How does a binder grip a surface where oily side chains sit right beside hydroxyl groups and a negative charge? It has to cover the first without stranding the others away from water. That is the problem posed by this site on an RCK N-terminal domain-containing protein from Chloroflexota. All structures and binding outcomes here are computed predictions, and none has been measured in an assay.

Target: MRIWLIGADQAGTAALQQLRKNPDIEVVVSDAIEKPRAVEKRVIARVDYVESVTPANINQLARRVRPDIILIDRGALQRAFSRLSEGFAFAESIQNEIAAASDIPCITL

Starting nanobody: QVQLVESGGGLVQAGGSLRLSCAASGSISSLNIMGWYRQAPGKQRELVAAIHGVGNTAYADSVKGRFTLSRDNAKNTVYLQMNSLKPEDTAVYYCNVIASRQYWGQGTQVTVSS

Predicted complex (target, then binder):
């Protein structure tokens, strides 16, 4: 079973730590930045892809990753907009569009 | 790959207005999340406005109510209308795709005199 984890901030890092306990699960990790929380906390040495996932590119990227399911760490996108007034609501709108555009089932963490 | 070019900067007195343009070399409908950034001398580049979809926008508190971000897909252009300009708005302004590894362009200089 292959899981694509989009974003390795607080919730994504916690999910990764749980998922790695099952040897039948392969986790592919992406984040828009090179050193997200999961890398800073040394849970993983590096992300598999440094990539900004959007509604426009999620299905193209999924054809490369070939996941059975997608997990989305909302905190990773919120990080990008934390400097803006109402940035969390803006990020949530984008996450909803990403999940809606995906051909692969998405779970938001 | 879509290239973005900033224009419309200049010298303006405090209280004045400018309209910045971000022209794309291809269709901006494929660029789903875009932002305007600014960098003043000796400071880090900061995101001041972002647009997603047709009309979802968000702004930094320092510019909210004064700056308006809009998108014209037919012209492949994103606009930043800047009103009630202050000397503190003096910076080089850049547009880019949010959370991208894309190269930064030269930007457009905005200078607000007191």
């Amino acid at each position: 079973m292959r899981i694509w984890l989009i974003g390795a901030d607080q919730a994504g890092t916690a999910a990764l730590q749980q998922l790695r306990k099952n040897p039948d699960i392969e986790v592919v990790v992406s984040d828009a930045i090179e050193k997200p929380r999961a890398v800073e906390k040394r849970v993983i040495a590096r992300v598999d892809y440094v990539e900004s996932v959007t509604p426009a590119n999620i299905n193209q990227l999924a054809r490369r990753v070939r996941p059975d399911i997608i997990l989305i760490d909302r905190g990773a996108l919120q990080r990008a907009f934390s400097r803006l007034s109402e940035g969390f609501a803006f990020a949530e709108s984008i996450q909803n569009e990403i999940a809606a555009a995906s051909d692969i089932p998405c779970i938001t963490l | 790959q879509v290239q973005l070019v900033e224009s419309g900067g200049g010298l303006v007195q405090a209280g004045g207005s400018l309209r910045l343009s971000c022209a794309a070399s291809g269709s901006i409908s494929s660029l789903n999340i875009m932002g305007w950034y600014r960098q003043a001398p000796g400071k880090q580049r900061e995101l001041v406005a972002a647009i997603h979809g047709v009309g979802n926008t968000a702004y930094a508190d320092s510019v909210k109510g004064r700056f308006t971000l809009s998108r014209d897909n037919a012209k492949n252009t994103v606009y930043l209308q800047m009103n009630s300009l202050k000397p503190e708005d003096t910076a080089v302004y850049y547009c880019n795709v949010i959370a991208s590894r894309q190269y930064w362009g030269q930007g457009t200089q905005v200078t607000v005199s007191s």

Numbering runs sequentially along each chain, with no antibody scheme. The target's helices present Phe81, Phe90, Ser93, Ile94 and Glu97, while its loops supply Pro55, Ala56, Leu84 and Ser85. Every substitution is in the nanobody, and each candidate is built on and compared with the running best, initially the starting design.

## Leucine at 58

What does Ala58 to Leu do in the second binding loop, CDR2?

Prediction: The calculation strongly disfavors it. Alanine's methyl group rests against target Leu84 and Phe90, and with leucine no reliable binding arrangement emerges. The space may be too tight for three more carbons.

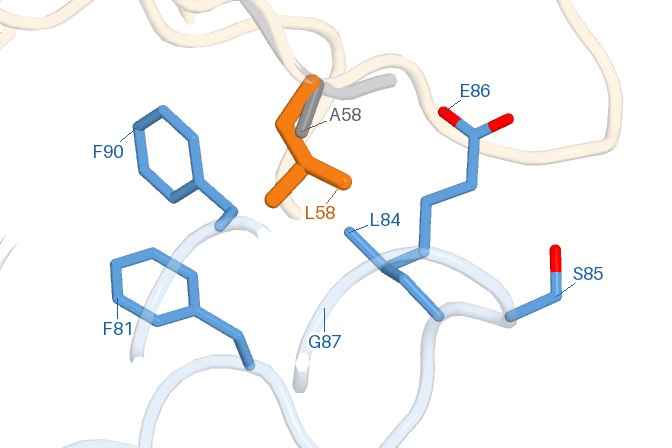
Ala58 to Leu near target Leu84 and Phe90, with the old side chain gray, the new one orange and the target blue. Here and below, any dashes link polar atoms that lie close in one sampled model; the text counts only contacts that most of the models share.

## Glutamate at 52

How does His52 to Glu, also in CDR2, fare?

Prediction: The modelled interface holds about level, and histidine stays. His52 lies against target Phe90, Ser93, Ile94 and Glu97, hydrogen bonding to the last. Glutamate keeps the Phe90 and Ile94 contacts but puts a like charge beside Glu97. A new contact between binder Val54 and Glu97 may offset that cost.

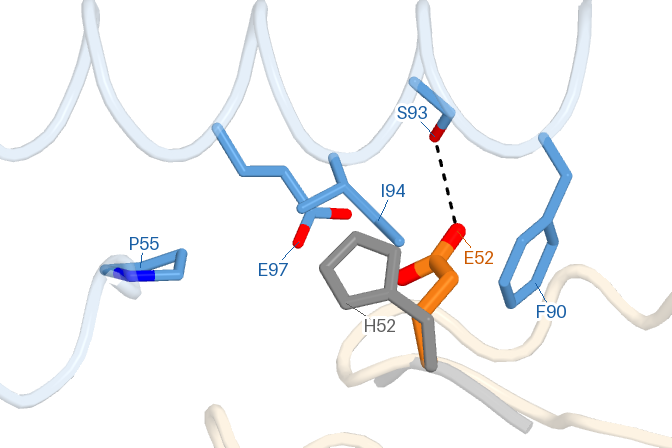
His52 to Glu with target Phe90, Ser93, Ile94 and Glu97.

## Serine at 51, tryptophan at 56

What if CDR2 takes both Ile51 to Ser and Asn56 to Trp?

Prediction: The modelled interface deteriorates sharply. Either residue at 51 only grazes target Phe90. At 56, a hydrogen bond to target Ser93 gives way to ring contacts with Ala89, Phe90 and Ser93. Losing that bond could be costly, as could removing isoleucine's support within the nanobody, but the effects cannot be separated.

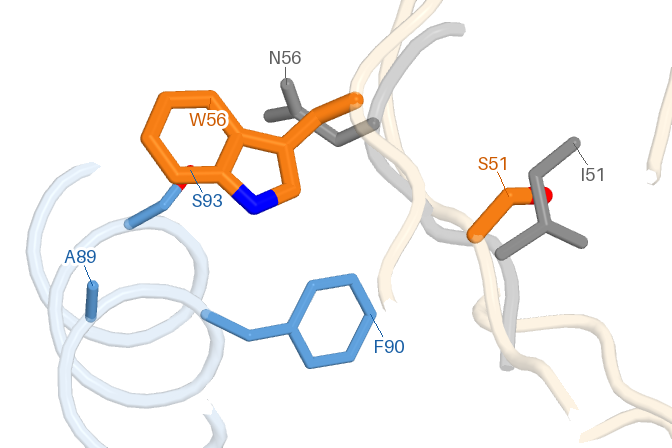
Ile51 to Ser and Asn56 to Trp with target Ala89, Phe90 and Ser93.

## Asparagine at 58, tryptophan at 59

What comes of pairing Ala58 to Asn with Tyr59 to Trp?

Prediction: This pair is heavily disfavored. In the running best, Ala58 meets target Leu84 and Phe90, while Tyr59 forms a backbone-to-backbone hydrogen bond with target Ser85. The candidate cannot be placed with confidence. A larger, polar residue seems ill suited to 58, though either substitution could be responsible.

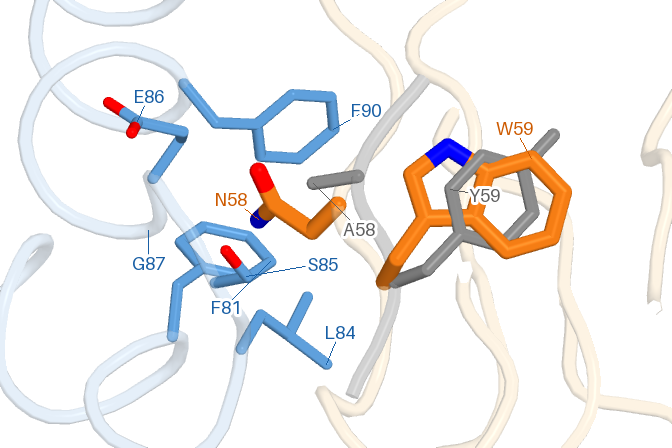
Ala58 to Asn and Tyr59 to Trp, laid onto the earlier pose, with target Leu84, Ser85 and Phe90.

## Aspartate at 32

Does Asn32 to Asp in CDR1 make a difference?

Prediction: The calculation favors it, making this the running best. Asparagine brushes target Ala56, and the similarly shaped but negative aspartate brushes both Thr54 and Ala56. Such faint contacts do not explain the gain.

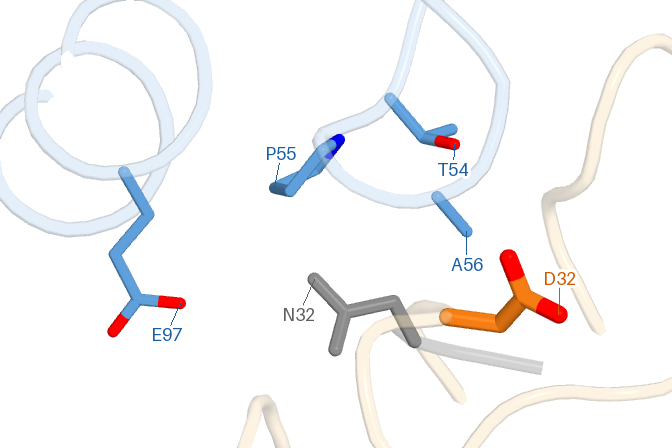
Asn32 to Asp near target Thr54, Pro55 and Ala56.

## Serine at 33

What happens next door with Ile33 to Ser?

Prediction: The modelled interface becomes far worse. Ile33 nestles against target Phe81, Phe90 and Ile94, whereas serine makes no lasting contact. Binder Leu31 also loses its packing with target Pro55, as does His52 with Glu97. A short, polar side chain probably leaves the hydrophobic cluster poorly covered.

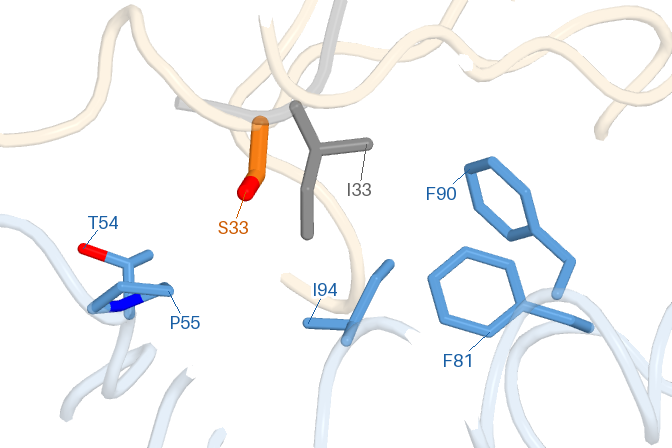
Ile33 to Ser with target Phe81, Phe90 and Ile94.

## Arginine at 59

How does CDR2 respond to Tyr59 to Arg?

Prediction: The substitution is disfavored. Both residues make the same backbone hydrogen bond with target Ser85, so the contacts leave the decline unexplained. Perhaps the aromatic ring helps hold this stretch of the nanobody in shape.

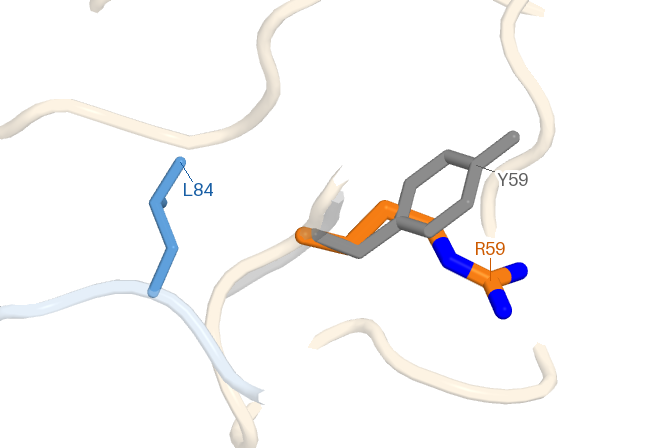
Tyr59 to Arg near target Leu84.

## Asparagine at 99

What does Ala99 to Asn do in CDR3?

Prediction: The calculation is essentially indifferent, so alanine remains. Both residues only skim target Ser52, Thr54 and Asn57, which suggests an edge position with room to spare. Binder Ala50 picks up a contact with target Phe81, to no clear benefit.

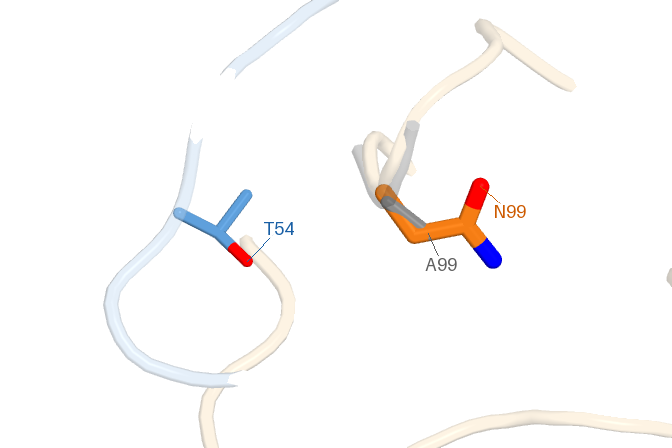
Ala99 to Asn near target Thr54.

## Arginine at 50

What about Ala50 to Arg, at the start of CDR2?

Prediction: It is strongly disfavored. Ala50 sits directly against target Phe90, and the arginine candidate yields no trustworthy complex. A long, charged side chain probably finds neither room nor a partner on that aromatic surface.

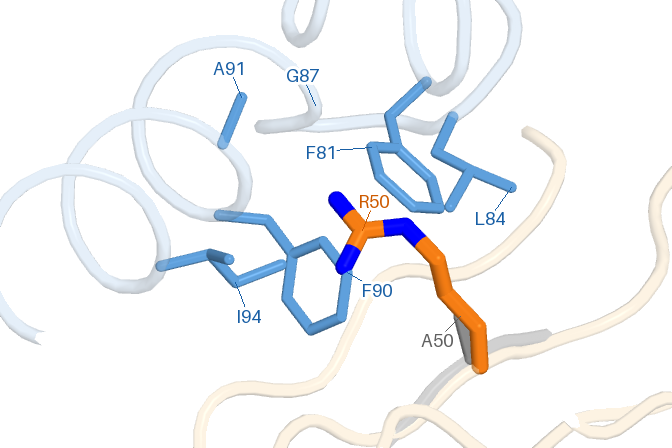
Ala50 to Arg, laid onto the earlier pose, with target Phe81, Leu84, Phe90 and Ile94.

## Leucine at 33, methionine at 58

How do Ile33 to Leu and Ala58 to Met fare together?

Prediction: The modelled interface deteriorates severely. Between them, the original residues cover target Phe81, Leu84, Phe90 and Ile94, but the candidate has no dependable placement. Both replacements are hydrophobic, suggesting that shape matters as well as oiliness, though neither can be blamed individually.

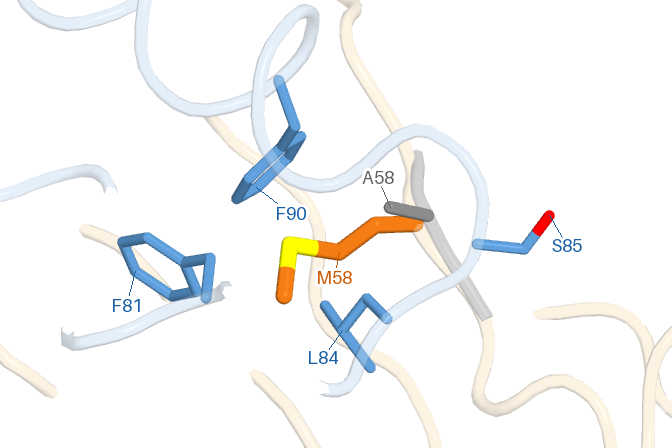
Ala58 to Met, laid onto the earlier pose, with target Phe81, Leu84 and Phe90.

## Aspartate at 31

What follows from Leu31 to Asp in CDR1?

Prediction: Little changes, and the running best stands. Leucine touches target Pro55 and Ala56. Aspartate keeps only Pro55 and brings its negative charge close to target Glu97. Surrounding water may soften the repulsion.

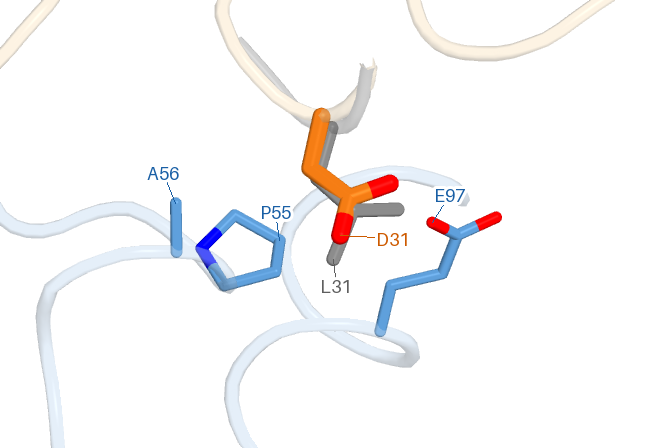
Leu31 to Asp with target Pro55, Ala56 and Glu97.

## Lysine at 31, tyrosine at 52

What is the effect of Leu31 to Lys combined with His52 to Tyr?

Prediction: The modelled interface improves, and both substitutions join Asp32 in the running best. Lysine retains leucine's contacts with target Pro55 and Ala56 and adds a salt bridge to Glu97. Tyrosine keeps histidine's contacts with target Phe90, Ile94 and Glu97, including the hydrogen bond, and also reaches Pro55. Binder Ala50 gains contact with target Phe81.

Each new side chain has a nonpolar body and a polar tip, a plausible match for the border between an oily patch and an acid. Because they arrive together, they share the credit.

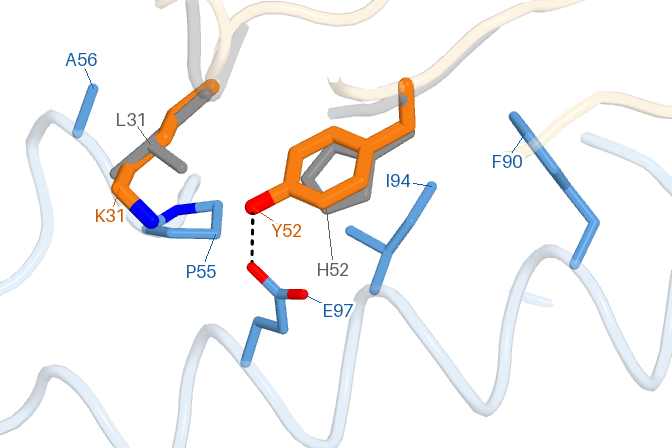
Leu31 to Lys and His52 to Tyr with target Pro55, Phe90, Ile94 and Glu97.

## Phenylalanine at 31

Where does Lys31 to Phe lead?

Prediction: The calculation disfavors it by a wide margin. Phenylalanine still meets target Pro55 and Ala56, but Glu97 loses both the salt bridge and its hydrogen bond from binder Tyr52. Since aspartate was tolerated in place of leucine, charge is unlikely to be the whole story. The bulky ring may also disturb Tyr52.

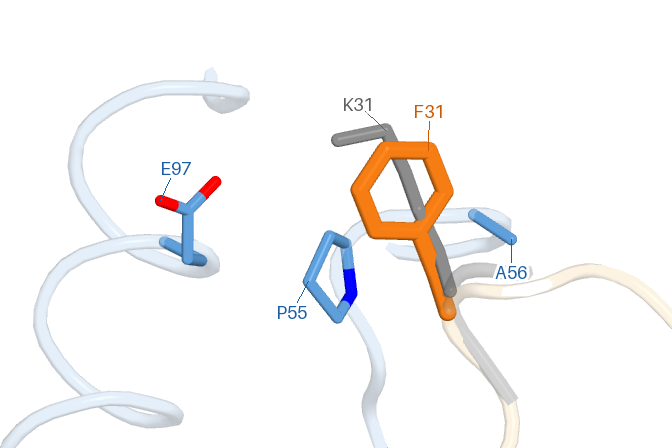
Lys31 to Phe with target Pro55, Ala56 and Glu97.

## Leucine at 58 in a new setting

How does Ala58 to Leu behave in the current running best?

Prediction: Again the modelled interface deteriorates, though less drastically. Leucine reaches beyond target Leu84 and Phe90 to Phe81, Glu86 and Gly87. However, binder Tyr59 loses its backbone bond to target Ser85, and binder Ala50 loses Phe81. The added bulk seems to make its contacts by pushing its neighbors off theirs.

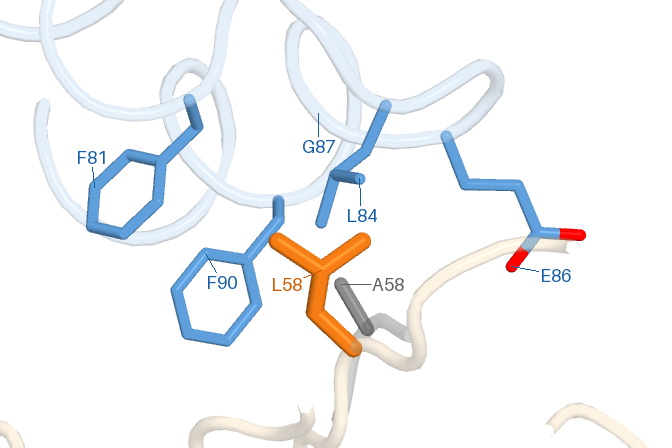
Ala58 to Leu with target Phe81, Leu84, Glu86, Gly87 and Phe90.

## Isoleucine at 57, proline at 59

What do Thr57 to Ile and Tyr59 to Pro do to CDR2?

Prediction: Together they are disfavored. Position 57 stays in marginal contact with target Phe90, and 59 keeps its backbone bond to target Ser85, so the contacts offer no explanation. Proline might strain the nanobody's backbone, but its effect is not isolated.

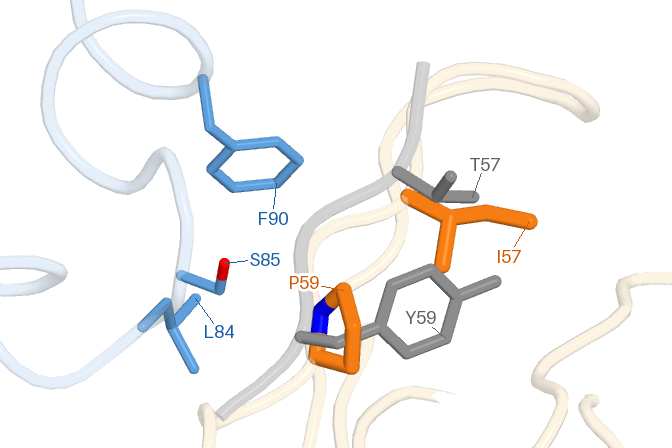
Thr57 to Ile and Tyr59 to Pro with target Leu84, Ser85 and Phe90.

## Lysine at 32

What if Asp32 to Lys reverses a charge in CDR1?

Prediction: The modelled interface worsens. Aspartate's light touch on target Thr54 and Ala56 disappears, and lysine finds no stable partner. A backbone hydrogen bond between binder Ser100 and target Ser52 is also lost, so the harm may be indirect.

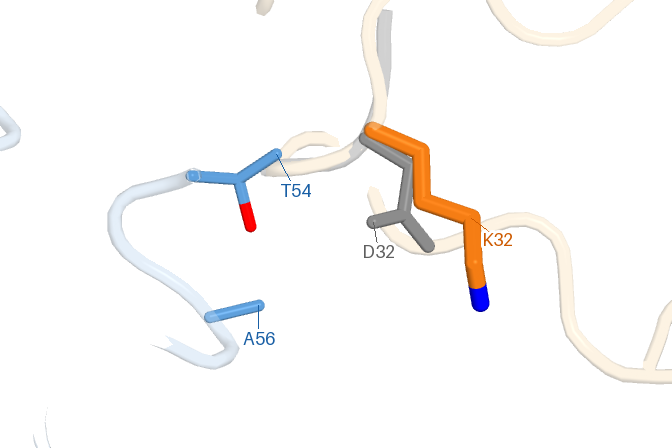
Asp32 to Lys near target Thr54 and Ala56.

## Asparagine at 32

How does Asp32 to Asn, which restores the starting residue, compare?

Prediction: It is favored and becomes the running best. Both residues merely graze target Thr54 and Ala56, and binder Lys31 loses its contact with target Pro55, so the contacts do not account for the improvement. The opposite substitution was favored before Lys31 and Tyr52 arrived, suggesting that the preference here depends on the neighbors.

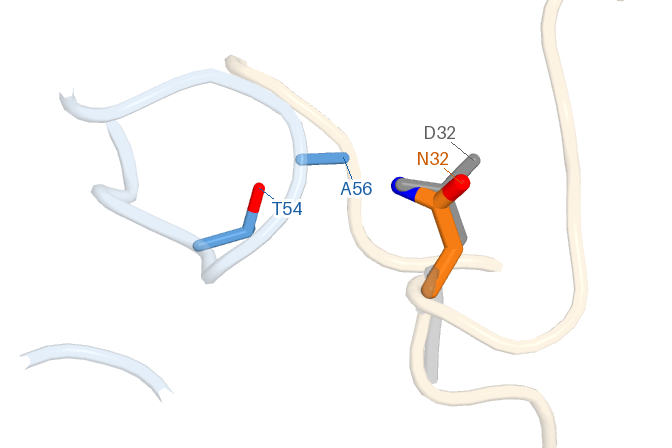
Asp32 to Asn near target Thr54 and Ala56.

## What this target wants

That last candidate is the best overall. It differs from the start only by Leu31 to Lys and His52 to Tyr, yet the calculation favors it greatly over the starting design and models its interface with confidence.

Final nanobody: QVQLVESGGGLVQAGGSLRLSCAASGSISSKNIMGWYRQAPGKQRELVAAIYGVGNTAYADSVKGRFTLSRDNAKNTVYLQMNSLKPEDTAVYYCNVIASRQYWGQGTQVTVSS

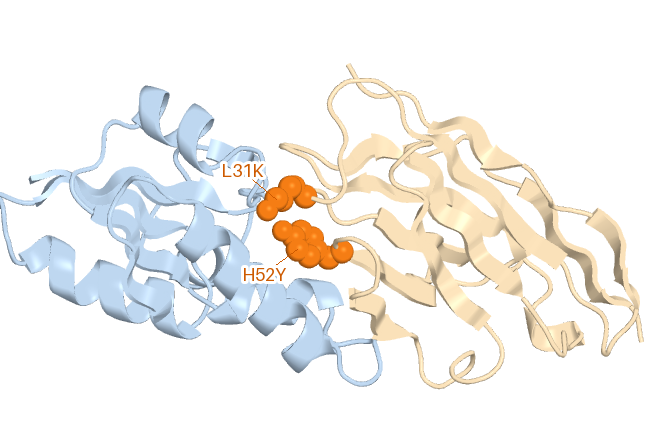
The whole final complex, with the target pale blue, the binder pale orange, and the changed side chains, Lys31 and Tyr52, as orange spheres.

The predictions favor a closely fitted hydrophobic center over target Phe81, Leu84, Phe90 and Ile94. The binder supplies it with branched Ile33, framework Leu47 and small alanines at 50 and 58. Beside target Glu97, they favor the pairing of Lys31, which forms a salt bridge, with aromatic Tyr52, which spans target Pro55, Phe90, Ile94 and Glu97.

Hydrogen bonds complete the modelled interface. Binder Asn56 meets target Ser93, binder Asp61, Lys64 and the Tyr59 backbone converge on target Ser85, and the backbone of binder Ser100 pairs with that of target Ser52. Tyrosine is preferred at 59, and asparagine at 32 once Lys31 and Tyr52 are present.

The predictions argue against larger residues at 50 or 58, serine at 33, phenylalanine in place of Lys31, lysine at 32 and arginine at 59. On this surface, they favor a snug fit that preserves the surrounding polar bonds over extra bulk in the center.